Mutating a nanobody against a DUF6129 domain-containing protein

Target, a DUF6129 domain-containing protein or one domain of it: MAVAATELTEIERMLGSPEAVTQAFLALRQKFPHLAWIRCDASDVTETPYRSVGAFDLHLLDSADHCAQITDDPGRATGIVLAKRAAGS

Starting nanobody, numbered sequentially along the chain: QVQLQESGGGLVQAGGSLRLSCAASGSGFRIKYAGWYRQAPGKEREFVAGIIAEDFTQYADSVKGRFTISRDNAKNTVYLQMNSLKPEDTAVYYCAVADKISFPYNAFSESNLDYWGQGTQVTVSS

Folding the sequences together gives this model.
Amino acid sequence: MAVAATELTEIERMLGSPEAVTQAFLALRQKFPHLAWIRCDASDVTETPYRSVGAFDLHLLDSADHCAQITDDPGRATGIVLAKRAAGS
Amino acid sequence: QVQLQESGGGLVQAGGSLRLSCAASGSGFRIKYAGWYRQAPGKEREFVAGIIAEDFTQYADSVKGRFTISRDNAKNTVYLQMNSLKPEDTAVYYCAVADKISFPYNAFSESNLDYWGQGTQVTVSS
Repeated sequence: MAVAATELTEIERMLGSPEAVTQAFLALRQKFPHLAWIRCDASDVTETPYRSVGAFDLHLLDSADHCAQITDDPGRATGIVLAKRAAGS
Repeated sequence: QVQLQESGGGLVQAGGSLRLSCAASGSGFRIKYAGWYRQAPGKEREFVAGIIAEDFTQYADSVKGRFTISRDNAKNTVYLQMNSLKPEDTAVYYCAVADKISFPYNAFSESNLDYWGQGTQVTVSS
């Protein structure tokens, strides 16, 4: 199922909180277990982020049947890539 | 240059377990994507399991529930835990890795994998 606008709003809110980065990711996966989640470094992804929030670039993921691609369309997004930016940037 | 050391293959009775390891070494190389592929005699090489980044995993339907792919970042190593092995699992198993995540990603495409192991034989006797 595609990610809803209300879910994106909550994901962005949780990423923007002052909590530790690891705690935010675990909480997000627990709250939204229906979404596919990829955690990587920002240097691993060349596409422009959908949002930049806190220490993360957020990308929308269109995942299906052993395939995965980044999309700009929330209506196609079935997952999230969280790409952590390096310290001091 | 990147070197892959595969281990853990061998002969095992049906219903048994094996754990394959694939350790990558080389200056500055970190596994970002890894997969296990297998080739049985007379058949084309097929996808078994893959892991993108830390924890996004995919499996071939024939191994779901029996095989688990995992990684150890400190050792730059990928594992395939194979449980409930069947004679049909007999094949040469190849580890393949990349130090980049490529989008779009397709688990069945071998073209995005930069480095391949030499293969390790797994034989499951009945």

All structures and binding effects described here were predicted by computation, and none was measured.

1. Lys32Arg changed a CDR1 residue that formed salt bridges with the target's Asp41 and Asp44 and rested against Asp44. The mutant was predicted to perform on par with the working design, at this point the starting nanobody. Its placement on the target was too uncertain to assign contacts. Arginine preserves the positive charge, which may explain the tie, but Lys32 stayed.

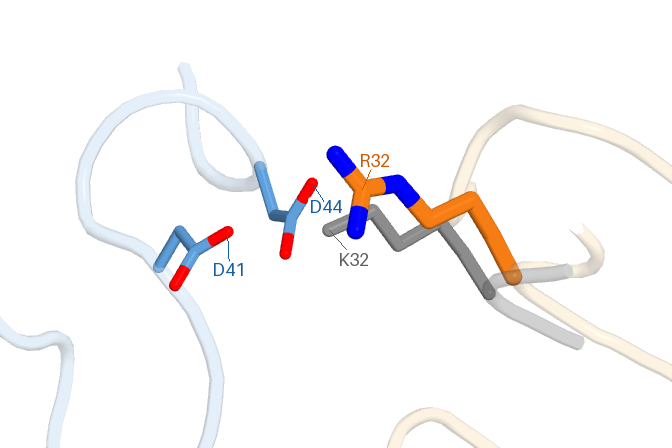
Lys32Arg with target Asp41 and Asp44; in all close-ups the old side chain is gray, the new one orange and the target's residues blue. Throughout, dashed lines are the polar contacts of just the one model drawn; only those that persist from model to model count as bonds in the text.

2. Ala53Thr altered a CDR2 residue that only grazed the target's strand at Ile38, Arg39 and Cys40. In predicted binding, the mutant and the working design tied. Thr53 hydrogen-bonded to the backbone of target Trp37, while the binder's Phe56 reached Ser63 and its Phe103 reached Leu61. A new hydrogen bond may only repay the cost of stripping water from its partners, and the mutation was not kept.

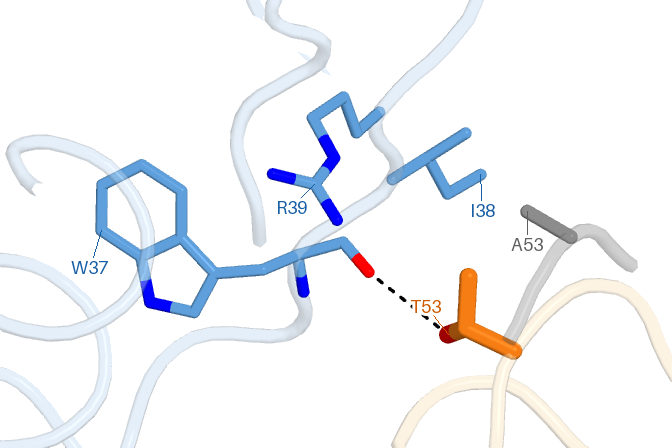
Ala53Thr with target Trp37, Ile38 and Arg39, the old binder laid onto the new pose.

3. Phe103Leu replaced a CDR3 ring that lay against the target's loop residues Ala68, Gln69 and Ile70. The mutant was expected to bind just as strongly as the working design. Leu103 still met Gln69 and Ile70, and its backbone hydrogen-bonded to Glu47 and Ile70. Elsewhere, gains included a salt bridge from binder Glu54 to target Arg39, while binder Lys32 lost Asp41 and Tyr105 lost Ala68. Leucine apparently supplied enough hydrophobic bulk to stand in for the ring, but Phe103 remained.

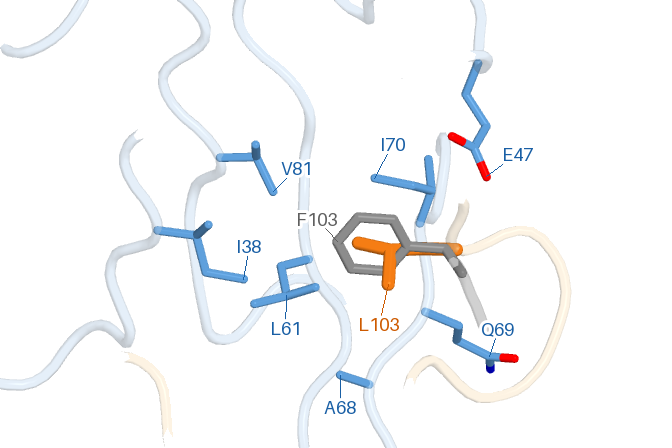
Phe103Leu with target Ile38, Glu47, Leu61, Ala68, Gln69, Ile70 and Val81.

4. Phe103Ser changed the same ring beside target Ala68, Gln69 and Ile70. This mutant was predicted to be a weaker binder than the working design and was discarded. It could not be placed reliably on the target. Taken with the leucine mutant, this suggested that position 103 needed a sizeable nonpolar side chain, which small, polar serine could not provide.

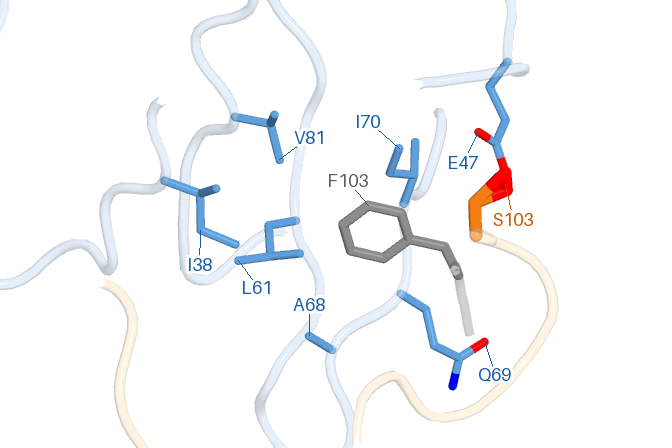
Phe103Ser with target Ile38, Glu47, Leu61, Ala68, Gln69, Ile70 and Val81.

5. Arg30Tyr affected a CDR1 residue with no consistent target contact. In the predictions, the mutant performed level with the working design. Tyr30 found no lasting partner either. The binder's Lys100 and Ile101 made new contacts around the target's Ser43 and Asp44, while Lys32 lost Asp41 and Tyr105 lost Ala68. Position 30 seemed to contribute little directly, and arginine was retained.

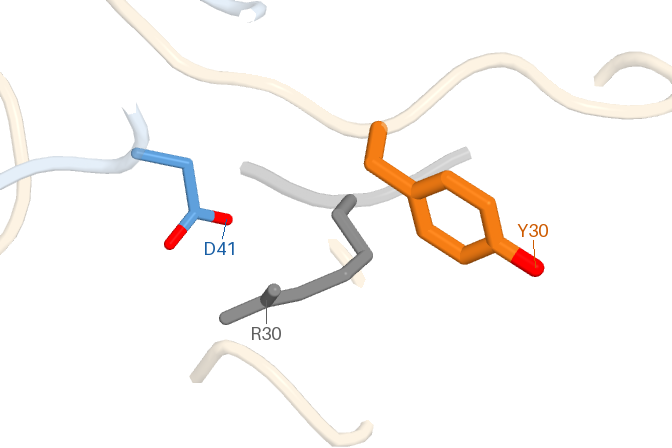
Arg30Tyr with target Asp41.

6. Asp55Val replaced a CDR2 residue that formed a salt bridge with Arg29, on a target helix. The predicted comparison with the working design came out even. Val55 leaned against Arg29, binder Glu54 picked up a salt bridge with target Arg39, and binder Phe56 reached Ser63. The original charge pair thus appeared replaceable, perhaps because these contacts compensated for it. Asp55 stayed.

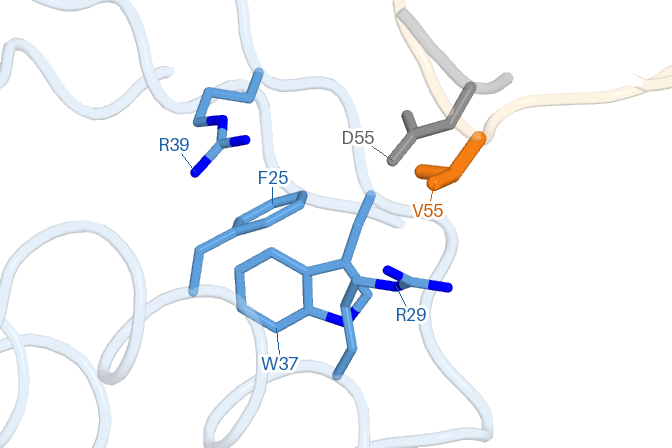
Asp55Val with target Phe25, Arg29, Trp37 and Arg39.

7. Pro104Arg changed a CDR3 residue that brushed the target's Ala68 and Gln69. With this mutation, the nanobody was predicted to bind more strongly, and the mutant became the working design. The backbone of Arg104 hydrogen-bonded to target Glu47. Binder Phe56 gained contacts with Leu61, Ser63 and Ala68, while Ile101 lost its packing against Asp44, Phe103 its packing against Ala68, and Tyr105 its backbone bond to Ala68. Proline has no backbone NH to donate and restricts a loop's shape, so removing it probably allowed the new bond and let CDR3 resettle. Arginine's charge may also have suited the acidic neighborhood, although no salt bridge appeared.

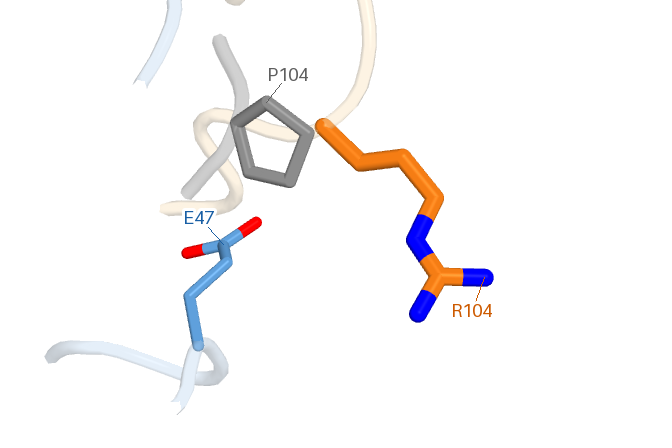
Pro104Arg with target Glu47, the old binder laid onto the new pose.

8. Glu54Gln, made in the design now carrying Arg104, altered a CDR2 residue in marginal contact with target Arg39. The mutant was predicted to be as effective a binder as the working design. Gln54 stayed just as peripheral. Binder Ile101 gained a hydrogen bond to Thr46, while Phe56 lost Leu61, and Tyr59 and Asn106 lost hydrogen bonds to His66 and Ala68, respectively. The negative charge seemed to matter little here, and the mutation was dropped.

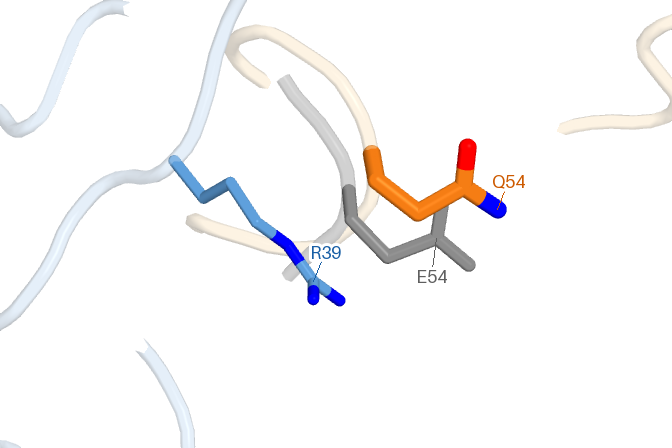
Glu54Gln with target Arg39.

9. Tyr105Val replaced a CDR3 residue that now only skimmed the target's Ala68 and Gln69. Against the target, the mutant's predicted performance matched that of the working design. Val105 hydrogen-bonded to Gln69 through its backbone, an interaction that needs no particular side chain. The ring was apparently dispensable, but removing it brought no benefit, so Tyr105 remained.

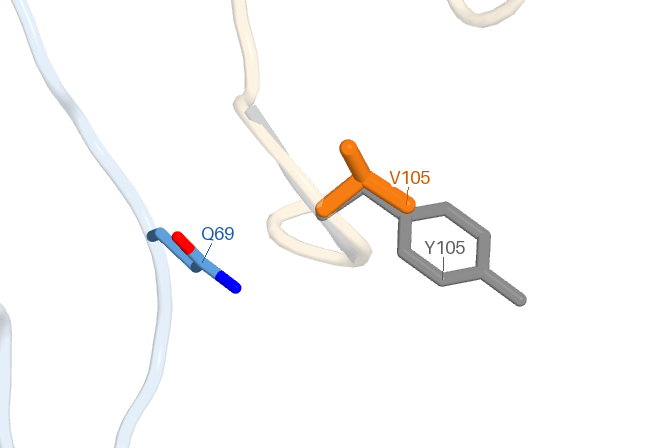
Tyr105Val with target Gln69.

10. Asp99Ser changed a CDR3 residue at the edge of contact with target Asp44. Neither the mutant nor the working design had the advantage in predicted binding. Ser99 made no persistent contact with the target. Removing one of two nearby negative charges can relieve repulsion, but these were probably too loosely associated for it to matter. Asp99 was kept.

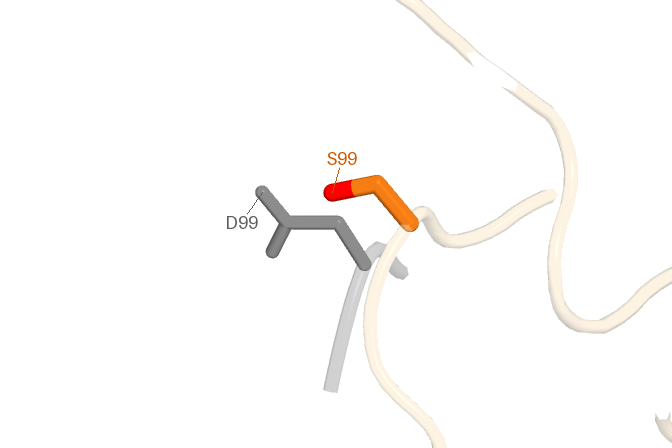
Asp99Ser, with no target residue close enough to be drawn.

11. Tyr59Trp enlarged a CDR2 residue whose backbone hydrogen-bonded to the target's His66. The mutated nanobody was expected to bind with the same strength as the working design. Trp59 preserved that bond, while binder Phe56 lost its contact with Ala68. Since the position acted through its main chain, a larger ring presumably had little to add, and it was not adopted.

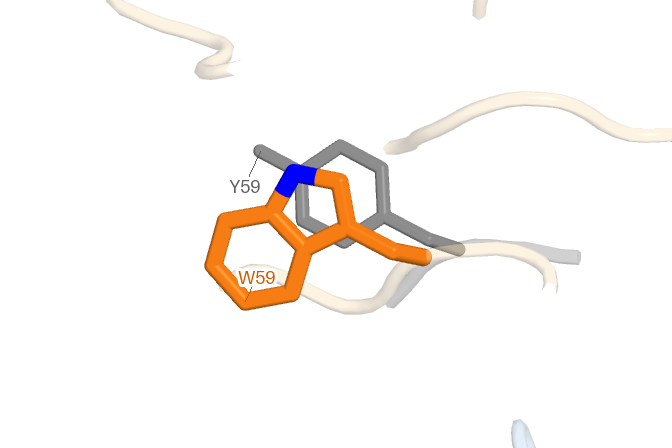
Tyr59Trp, with no target residue close enough to be drawn.

12. Ser102Gly removed a CDR3 side chain at a position lightly touching the target's Thr46 and Glu47. The mutant emerged from the prediction as an equally good binder. Gly102 remained just within reach of Glu47. The backbone of binder Arg104 gained a hydrogen bond to Gln69, while Phe103 stopped packing against that residue. The serine hydroxyl seemed unimportant, and the working design was left unchanged.

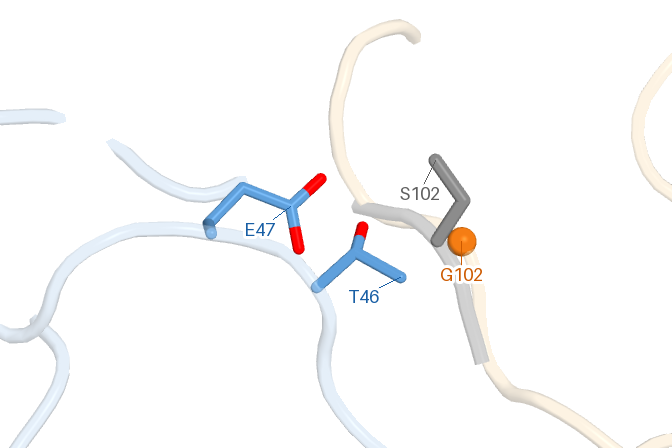
Ser102Gly with target Thr46 and Glu47.

13. Lys100Tyr replaced a CDR3 residue that hydrogen-bonded to the backbone of target Ser43 and lay along Asp44. The mutant was predicted to perform worse than the working design and was rejected. No dependable bound arrangement emerged for it. A flexible, positively charged lysine plausibly suited this acidic helical patch, reaching a backbone carbonyl in a way that a stiff, neutral ring could not.

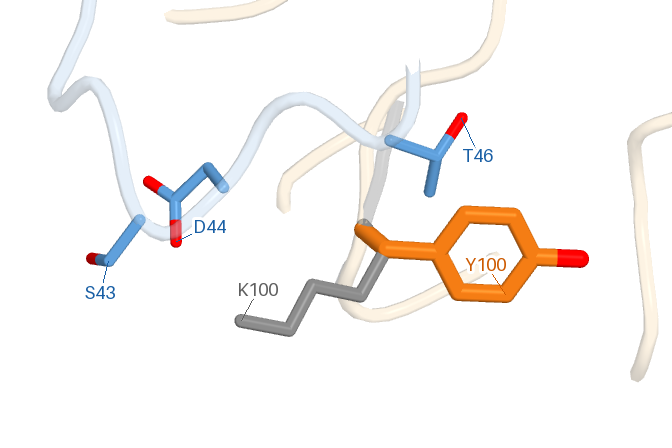
Lys100Tyr with target Ser43, Asp44 and Thr46.

14. Tyr105Trp returned to the CDR3 residue on the fringe of target Ala68 and Gln69. Computed binding showed a tie between the mutant and the working design. Trp105 touched the same residues just as faintly. With both a smaller and a larger side chain tolerated, the target appeared to offer this position no snug pocket, and tyrosine again stayed.

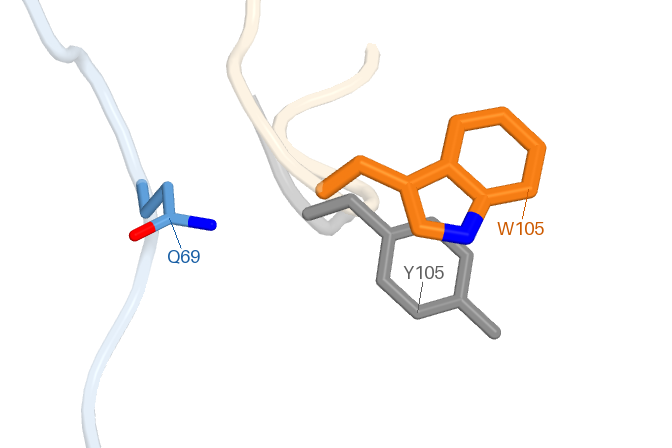
Tyr105Trp with target Gln69.

15. Phe108Trp enlarged a CDR3 ring that rested on the target's Ala68. With this mutation, the nanobody was predicted to bind far more strongly, and the mutant became the working design. Yet Trp108 made only glancing contact with His66 and Ala68. Binder Phe56 also lost Ser63 and Ala68, and Asn106 lost a hydrogen bond to the backbone of His66. The contacts did not explain the gain. One untested possibility was that the larger ring braced CDR3 against the rest of the nanobody.

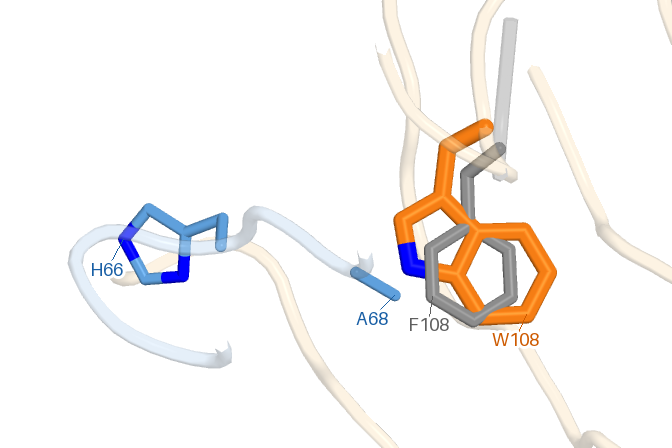
Phe108Trp with target His66 and Ala68.

16. Phe56Ile, made in the design carrying Arg104 and Trp108, replaced a CDR2 ring seated on the target's strand residues Ala36, Ile38 and Leu61. The mutant was predicted to be a much weaker binder than the working design and was discarded. Its position on the target could not be modelled with confidence. Isoleucine is also hydrophobic, so the loss suggested that this patch required the reach or flat face of phenylalanine, which a shorter, branched side chain lacked.

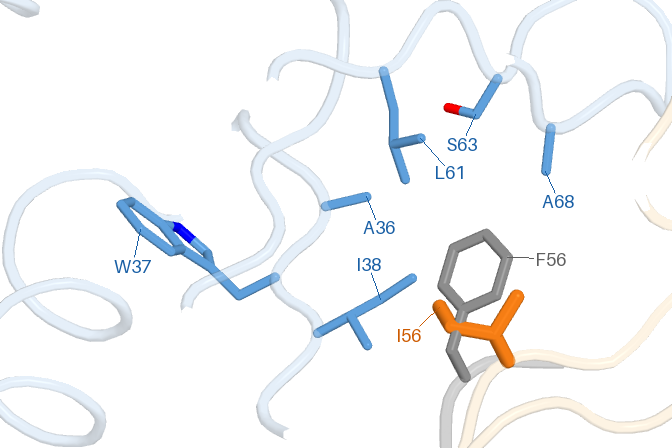
Phe56Ile with target Ala36, Trp37, Ile38, Leu61, Ser63 and Ala68.

17. Tyr33Leu changed a CDR1 residue that had no stable contact with the target. The mutant was predicted to outperform the working design and took its place. Leu33 had no regular target partner either, although the backbone of binder Tyr105 gained a hydrogen bond to Gln69. That bond had also appeared in Tyr105Val without benefit, so it was an incomplete explanation. The effect was probably indirect, perhaps through the way the binder's loops fitted together.

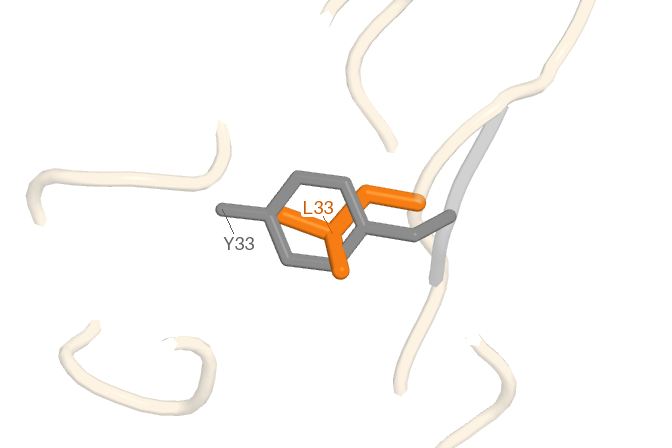
Tyr33Leu, with no target residue close enough to be drawn.

18. Tyr105Leu, made in the design that now included Leu33, altered the CDR3 residue whose backbone bonded to target Gln69. Predicted binding favored neither the mutant nor the working design. Leu105 kept the same bond. As with valine and tryptophan, the side chain seemed to make little difference, and the mutation was not carried forward.

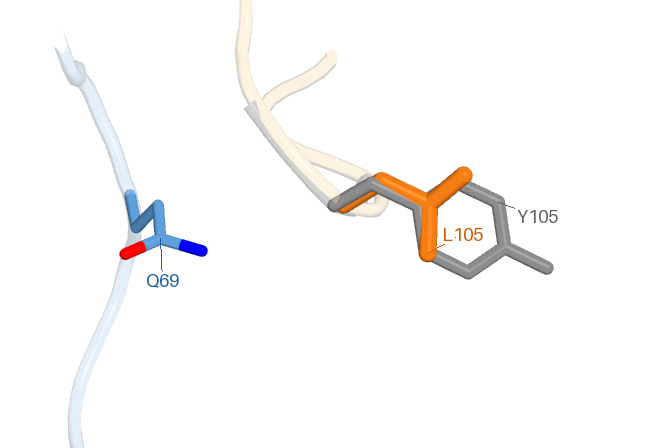
Tyr105Leu with target Gln69.

19. Gln58Ser shortened a CDR2 residue that hydrogen-bonded to the backbones of target Ser63 and Cys67 and lay against His66. The mutant was expected to bind as strongly as the working design. Ser58 bonded to the backbone of His66 instead. Binder Trp108 gained a hydrogen bond to that backbone and closer contact with Ala68, and Ile101 settled against Asp44. The target's loop apparently accepted either polar side chain, and Gln58 remained.

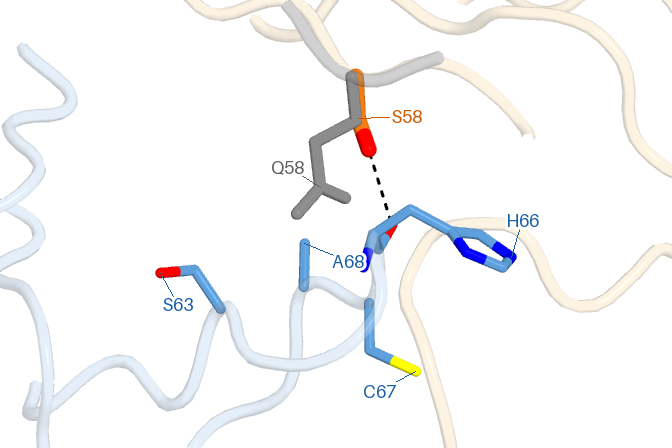
Gln58Ser with target Ser63, His66, Cys67 and Ala68.

The best design overall combined Tyr33Leu, Pro104Arg and Phe108Trp. It was predicted to bind far better than the starting nanobody, although its modelled interface was only moderately certain.

Final nanobody: QVQLQESGGGLVQAGGSLRLSCAASGSGFRIKLAGWYRQAPGKEREFVAGIIAEDFTQYADSVKGRFTISRDNAKNTVYLQMNSLKPEDTAVYYCAVADKISFRYNAWSESNLDYWGQGTQVTVSS

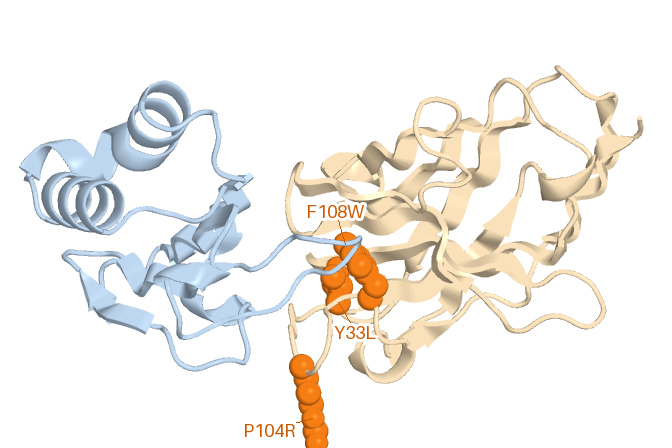
The whole final complex, with the target in pale blue, the binder in pale orange and the side chains that differ from the start as orange spheres.

For this target, the predictions favored a hydrophobic center built on binder positions 56 and 103. Phenylalanine at 56 covered the target's Ala36, Ile38 and Leu61. Position 103 needed nonpolar bulk, with leucine tolerated early on, and Phe103 ended up among the target's Ile38, Glu47, Leu61, Ala68, Gln69, Ile70 and Val81.

Around that center, the predictions favored lysine at binder position 100 beside the target's Ser43 and Asp44, where binder Lys32 also formed a salt bridge. Much of the remaining interface relied on the binder's main chain, with Ile101 bonding to Asp44 and Thr46, Arg104 to Glu47, Tyr105 to Gln69, Ala107 to Ala68 and Tyr59 to His66. Arginine was preferred to proline at 104, probably for its available backbone NH. Tryptophan at 108 and leucine at 33 were also favored, for reasons that direct contacts left unclear.

The predictions argued against isoleucine at 56, serine at 103 and tyrosine at 100. Binder positions 30, 53, 54, 55, 58, 59, 99, 102 and 105 accepted the mutations tried without improving, and an added hydrogen bond or salt bridge was not by itself a sign of stronger predicted binding.